Q: The target is 30S ribosomal protein S17e from Chitinophagaceae: MAYFIVTVKENKAGAKRRRKLVVVSRGKPEAMVSIQDMCRGTGFIPDYKTVNEITPHRYFKVVGALLGRTVNQSAA

The starting binder is a nanobody: QVQLVESGGGLVQAGGSLRLSCAASGAISRFLAMTWFRQAPGKEREFVAAVLPVNGGTTYLPSVKGRFTISRDNAKNTVYLQMSSLKPEDTAVYYCGGTNDVDFRRPDAIHYWGQGTQVTVSS

Folding the sequences together gives this model.
Amino acid sequence: MAYFIVTVKENKAGAKRRRKLVVVSRGKPEAMVSIQDMCRGTGFIPDYKTVNEITPHRYFKVVGALLGRTVNQSAA
Amino acid sequence: QVQLVESGGGLVQAGGSLRLSCAASGAISRFLAMTWFRQAPGKEREFVAAVLPVNGGTTYLPSVKGRFTISRDNAKNTVYLQMSSLKPEDTAVYYCGGTNDVDFRRPDAIHYWGQGTQVTVSS
Repeated sequence: MAYFIVTVKENKAGAKRRRKLVVVSRGKPEAMVSIQDMCRGTGFIPDYKTVNEITPHRYFKVVGALLGRTVNQSAA
Repeated sequence: QVQLVESGGGLVQAGGSLRLSCAASGAISRFLAMTWFRQAPGKEREFVAAVLPVNGGTTYLPSVKGRFTISRDNAKNTVYLQMSSLKPEDTAVYYCGGTNDVDFRRPDAIHYWGQGTQVTVSS
């Protein structure tokens, strides 16, 4: 399996929220299809130029950091 | 396109237990996070718990930590929420979610939602 990171941006004028996705797939073509499918109907557009393959080591490091960040979702 | 279907909700007395299930139509291992959120009447959808299918790592809303346990079975494409020591304030519709967004504790970051299952805790 291969791991990809991509930035998606809000499709509206002015304030552009950005989100980061981490995708697991058999390869880049499958990752591109998955990214498109996940963004369908969300108001976010993939920035396909930002699609980058990352190593399994970097992927598991990212995963560990996400678990260690316990934040209160209601504080916003 | 992945479909998520929750089950296991119901009416239970305070102090009781329930186990929620979320069956996915596809491999949950494709997701960065599988999540449970809940929504009480008149409130916004609130993060409850997440499990990362890759390693089974978990994170919880502080008020449920120690009472709720999220888990997954990658072979069955199913996520569970074991709820114990239930309180009336746990009353809500519980939603299963799946996402590849790193900010998976936010409801607007969830890519796929189930229909929800009602949990009612009576005093």

All structures and binding outcomes here are computed predictions, not measurements.

Numbering each chain sequentially, what does L32R in the binder's CDR1 do?

A: It is predicted to weaken binding greatly. Leucine rests against target L66, whereas the arginine design yields no reliable pose. A charge may be unwelcome on that nonpolar surface. The starting design remains the current lead.

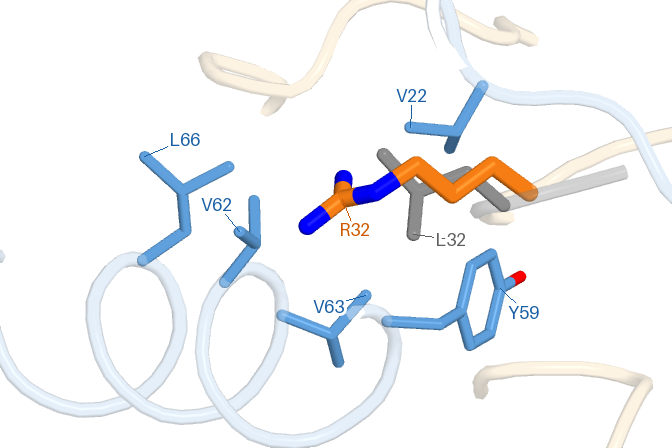
L32R near target V22, Y59, V62, V63 and L66, with the old side chain gray, the new one orange and target residues blue. Each close-up shows one of several predicted models, with close polar atoms joined by dashes; the description keeps to bonds found in a majority of the models.

Q: What about D101E in CDR3?

A: Predicted affinity is lower, so D101 stays. Both acids touch target R19 and L21 and form a salt bridge with R19. Elsewhere, binder D108 gains a backbone hydrogen bond to target R19, and binder H111 loses target L21. The longer side chain may fit less comfortably.

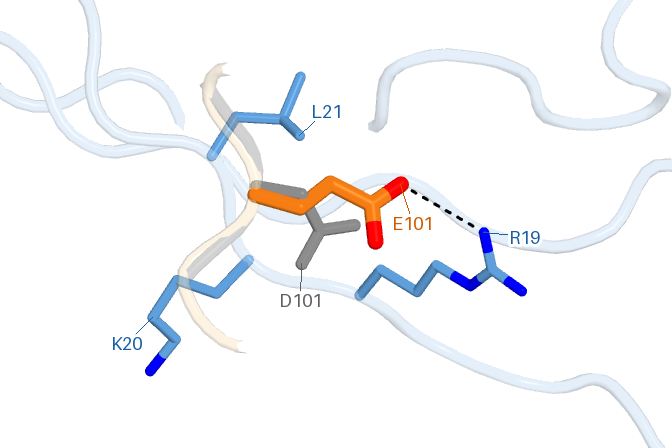
D101E beside target R19, K20 and L21.

Q: And N100I, next door?

A: The predicted effect is strongly negative, and it is dropped. Asparagine contacts target M38 and hydrogen bonds to the backbone of V22 through both its side chain and its main chain. Isoleucine trades those bonds for contact with target L21 and C39. Binder V102 also loses its backbone pairing with target K20, suggesting that the branched side chain disrupts how CDR3 lies along this strand.

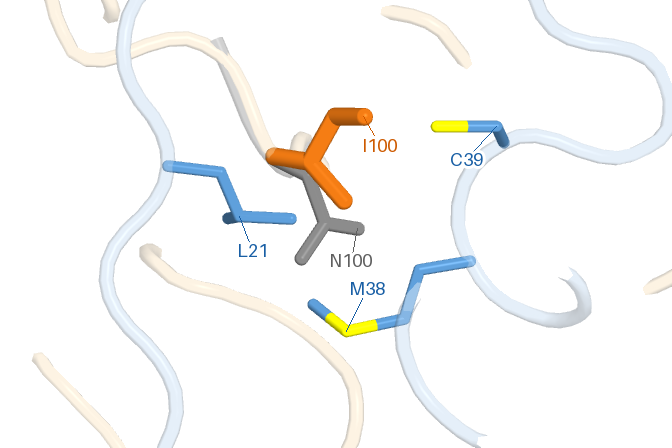
N100I with target L21, M38 and C39, the old binder overlaid on the new pose.

Q: How does L52P in CDR2 fare?

A: It badly underperforms the current lead in silico. Leucine covers V63 and L67 on a target helix, while proline reaches only L67. Binder L32 also shifts from target L66 to Y59. Proline probably gives up hydrophobic coverage and may distort the loop.

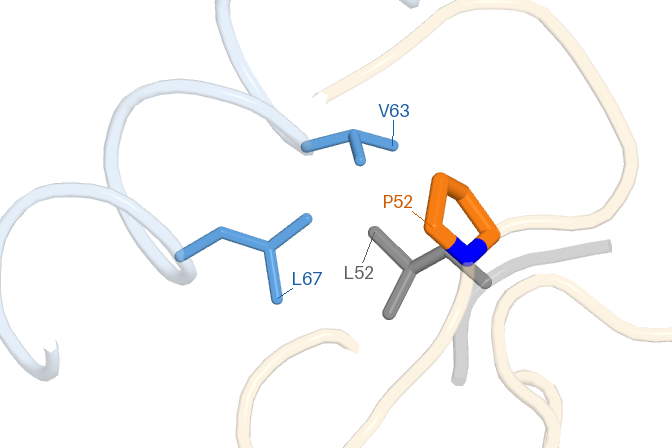
L52P next to target V63 and L67.

Q: What if it is L52K instead?

A: That is predicted to be severely damaging, so L52 stays. No dependable pose emerges, but lysine would presumably bring a charge to where leucine meets the nonpolar target residues V63 and L67.

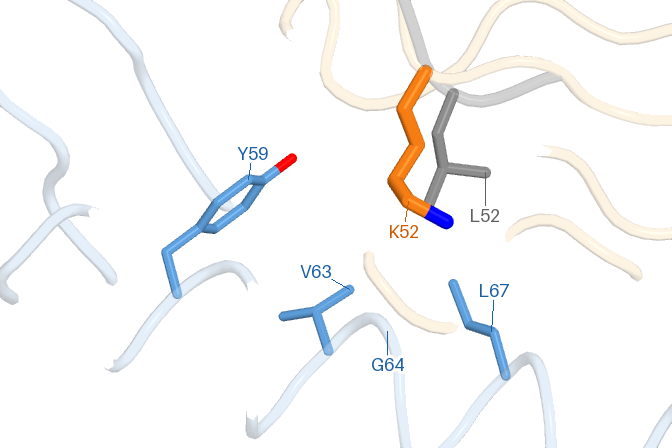
L52K among target Y59, V63, G64 and L67.

Q: What happens with R106Q in CDR3?

A: It is predicted to strengthen binding. The binder's arginine sits near target R17 and R19, all positively charged. Neutral glutamine only grazes R19, so the gain likely comes from removing repulsion. This design becomes the current lead.

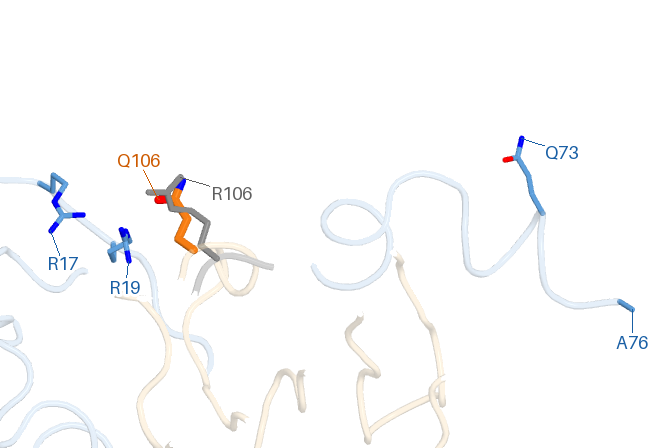
R106Q with target R17, R19, Q73 and A76.

Q: And adding N55T in CDR2?

A: Predicted affinity is higher. Asparagine hardly reaches target V63, whereas threonine settles against target F60, whose ring plausibly suits its methyl group. Binder D103 loses its salt bridge with target R19, apparently an affordable cost. The current lead now carries N55T/R106Q.

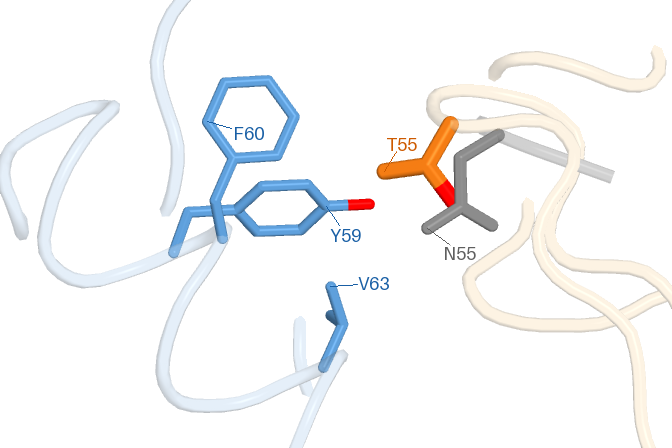
N55T near target Y59, F60 and V63.

Q: What does H111I in CDR3 do?

A: It is predicted to be tolerated, with no clear gain, and is not kept. In this lead, histidine leans on target M38, and isoleucine supplies the same contact.

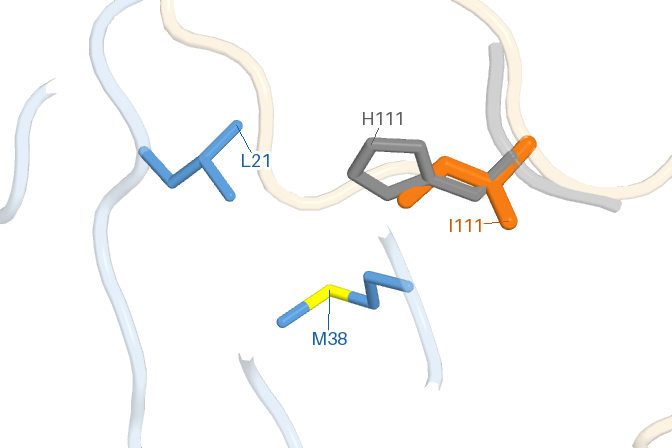
H111I beside target L21 and M38.

Q: How does D101E do on this lead?

A: The predicted effect is again negative, so it is left out. Glutamate preserves the contacts with target R19 and L21, salt bridge included. Binder R105 even gains contact with target V71, and binder D108 a backbone hydrogen bond to target R19. The contacts do not explain the decline.

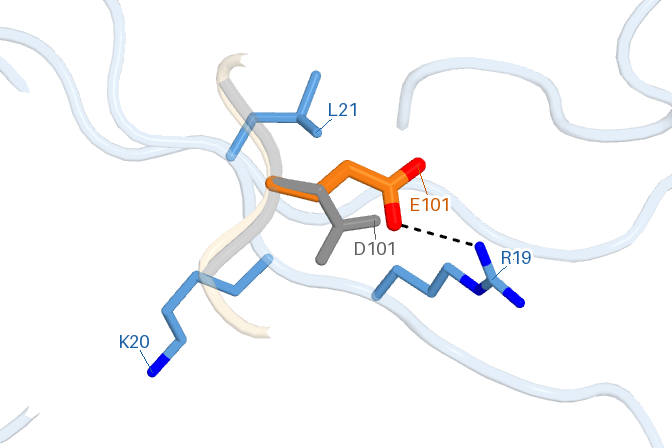
D101E with target R19, K20 and L21.

Q: What about T58N in CDR2?

A: Predicted affinity is about the same, and the current lead stands. Threonine and asparagine both merely brush target L67, so little seems to be at stake.

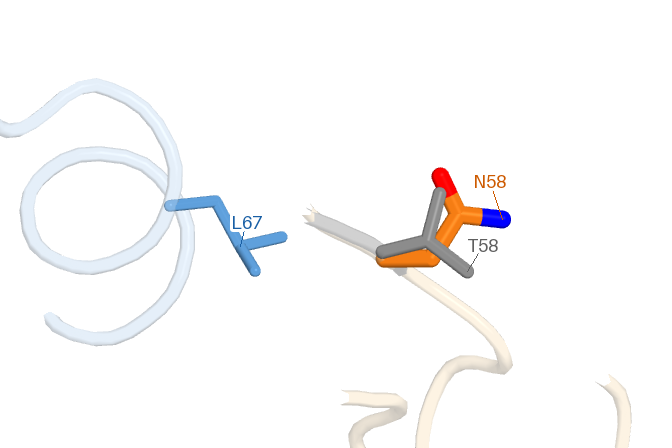
T58N near target L67.

Q: And T58S?

A: The predicted effect is neutral too. Serine is just as marginal to target L67, suggesting that threonine's methyl group adds little here. T58 stays.

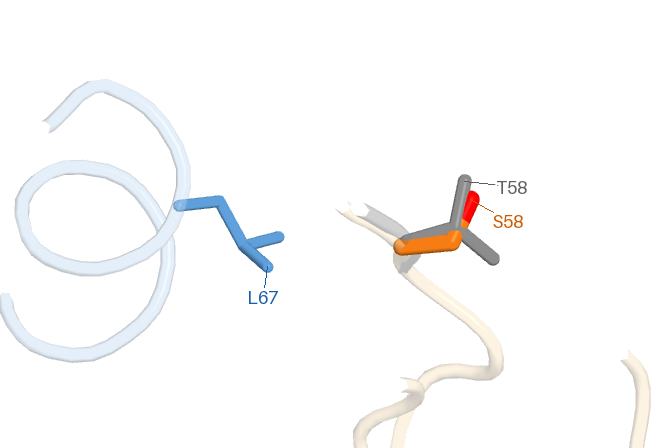
T58S near target L67.

Q: What comes of R105K in CDR3?

A: It performs on a par with the current lead in silico and is not adopted. Arginine hydrogen bonds to the target backbone at L66, L67 and R69. Lysine, also a positively charged donor, keeps the bonds to L67 and R69, and both it and binder F47 pick up contact with target V71.

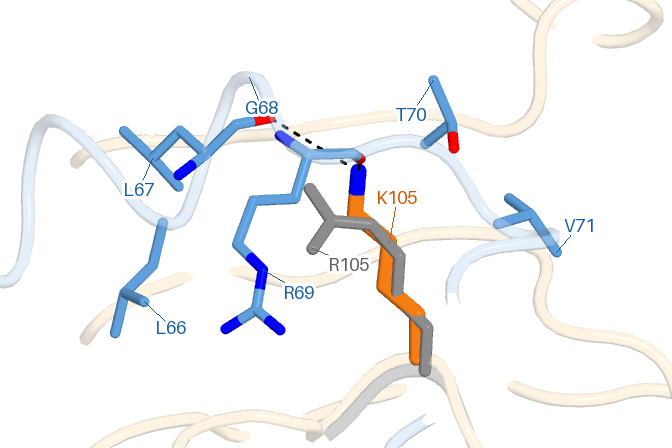
R105K along target L66, L67, G68, R69, T70 and V71.

Q: And its neighbour, F104Y?

A: Predicted affinity is far lower, so F104 stays. Either ring lies against target L66, but with tyrosine, binder R105 loses its hydrogen bond to target L67 and its packing against R69. The added hydroxyl may be hard to accommodate in a snug, nonpolar site, though the contacts alone do not account for so large a drop.

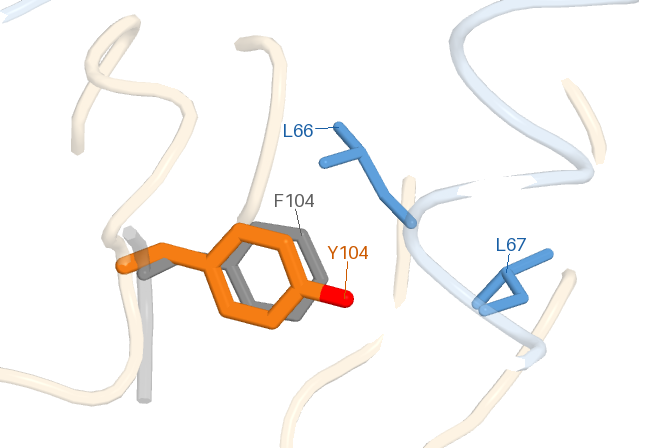
F104Y beside target L66 and L67.

Q: What does D101N do?

A: It is predicted to weaken binding and is set aside. Asparagine still touches target R19 and L21 but cannot form the salt bridge. Since glutamate also falls short, this position seems to need both aspartate's charge and its short reach.

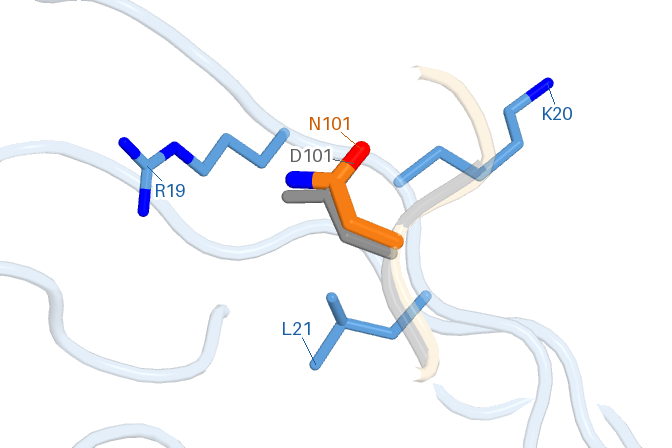
D101N with target R19, K20 and L21.

Q: How about N100G?

A: This substitution is predicted to be advantageous. Glycine gives up the side-chain hydrogen bond to target V22 and the contact with M38, but retains the backbone pairing with V22. Binder R30 now meets target M1 and pairs with the backbone of V24, while binder Q1 gains a backbone hydrogen bond to target D37. Removing the side chain may let the binder settle along the strand, which would also fit isoleucine's result. The current lead becomes N55T/N100G/R106Q.

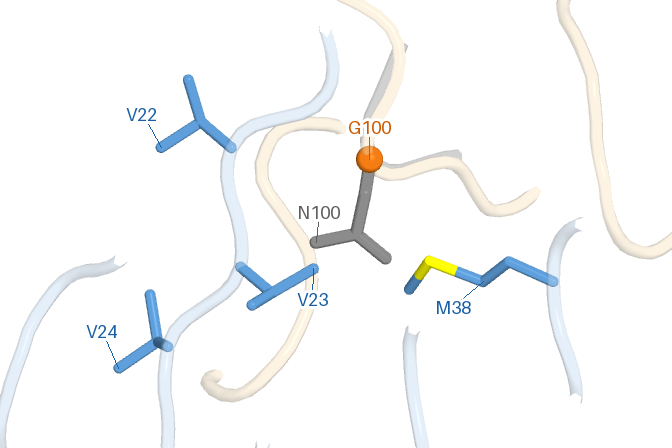
N100G by target V22, V23, V24 and M38.

Q: What is the effect of R105Q?

A: Predicted affinity is essentially unchanged, so R105 stays. Glutamine keeps the contact with target V71 but loses the hydrogen bonds to the backbone of L66 and R69. Either those matter little, or a new backbone hydrogen bond from binder V102 to target R69 compensates.

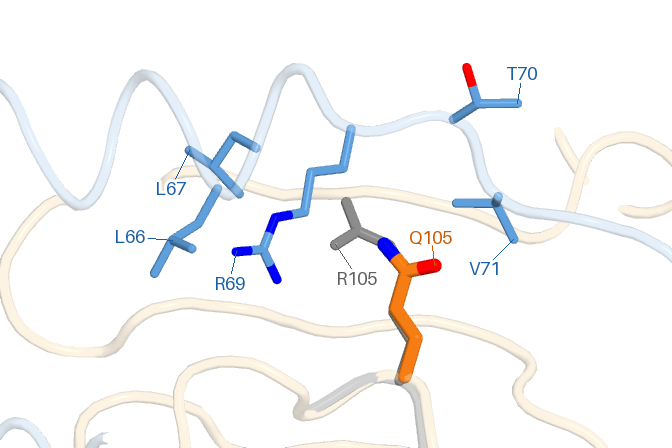
R105Q with target L66, L67, R69, T70 and V71.

Q: And L32R on the current lead?

A: It underperforms by a wide margin in silico and is discarded. Leucine nestles against target V22 and L66. Arginine keeps V22, reaches V62 and V63 and hydrogen bonds to the backbone of V62, but leaves L66. The new contacts probably cannot repay the cost of putting a charge among hydrophobic side chains.

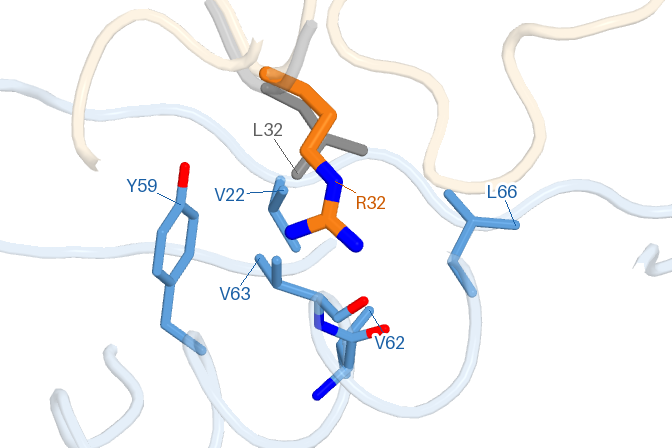
L32R among target V22, Y59, V62, V63 and L66.

Q: What does A109V in CDR3 do?

A: The predicted effect is negative, so A109 stays. Alanine scarcely meets target R19, while valine presses against it, and binder D108 loses its salt bridge to that arginine. The extra bulk seems to displace a useful charge pair.

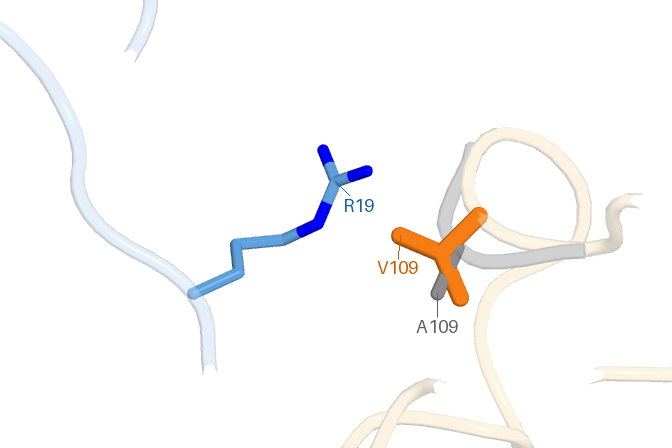
A109V next to target R19.

Q: How does H111I fare with G100 in place?

A: Here it is predicted to be highly damaging and is not kept. Histidine in this lead touches both target L21 and M38, and isoleucine holds only M38. Binder R30 also loses target M1, and binder Y112 no longer rests against target D37. A substitution tolerated earlier may be costly now because histidine is doing more.

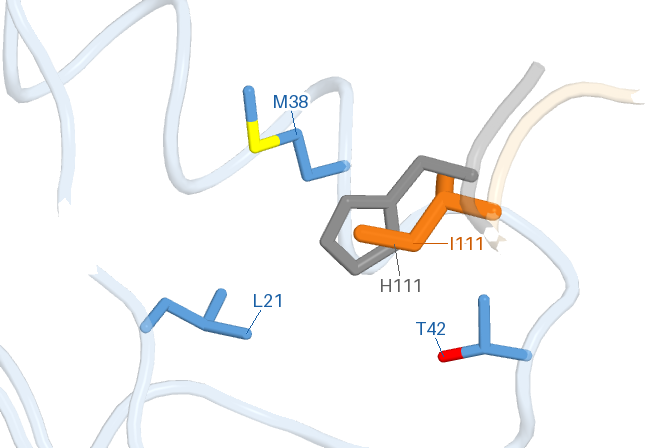
H111I with target L21, M38 and T42.

Q: Which design is best overall?

A: N55T/N100G/R106Q, which has a confidently modelled interface and far outperforms the starting design in silico. Its sequence is: QVQLVESGGGLVQAGGSLRLSCAASGAISRFLAMTWFRQAPGKEREFVAAVLPVTGGTTYLPSVKGRFTISRDNAKNTVYLQMSSLKPEDTAVYYCGGTGDVDFRQPDAIHYWGQGTQVTVSS

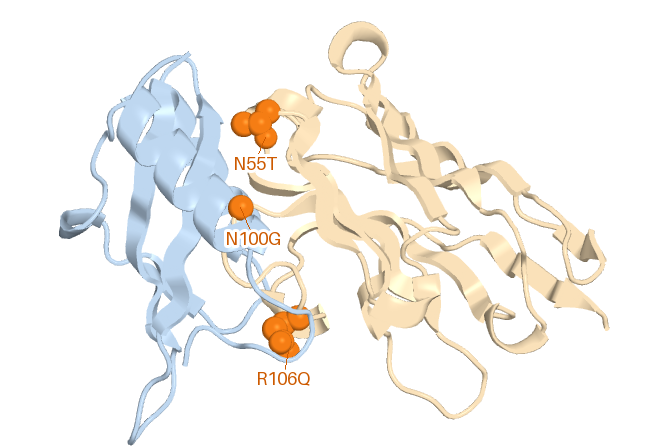
The whole final complex, with the target pale blue, the binder pale orange and the N55T/N100G/R106Q substitutions as orange spheres.

Q: What does this target want from a binder?

A: The predictions favor nonpolar side chains against the target's helical patch of F60, V63, L66 and L67: binder L32, L52 and F104, helped by threonine at 55. Along the target strand, they favor backbone pairing from binder G100 and V102 to target V22 and K20, with binder H111 covering target L21 and M38. Around target R19, they favor aspartate at binder position 101, an intact salt bridge from D108, neutral glutamine at 106 and small alanine at 109. Binder positions 58 and 105 accept the polar alternatives tried.

In the binder, the predictions argue against positive charge at 32, 52 or 106, proline at 52, tyrosine at 104, a longer or uncharged side chain at 101, branched bulk at 100 or 109, and isoleucine at 111 once glycine occupies 100.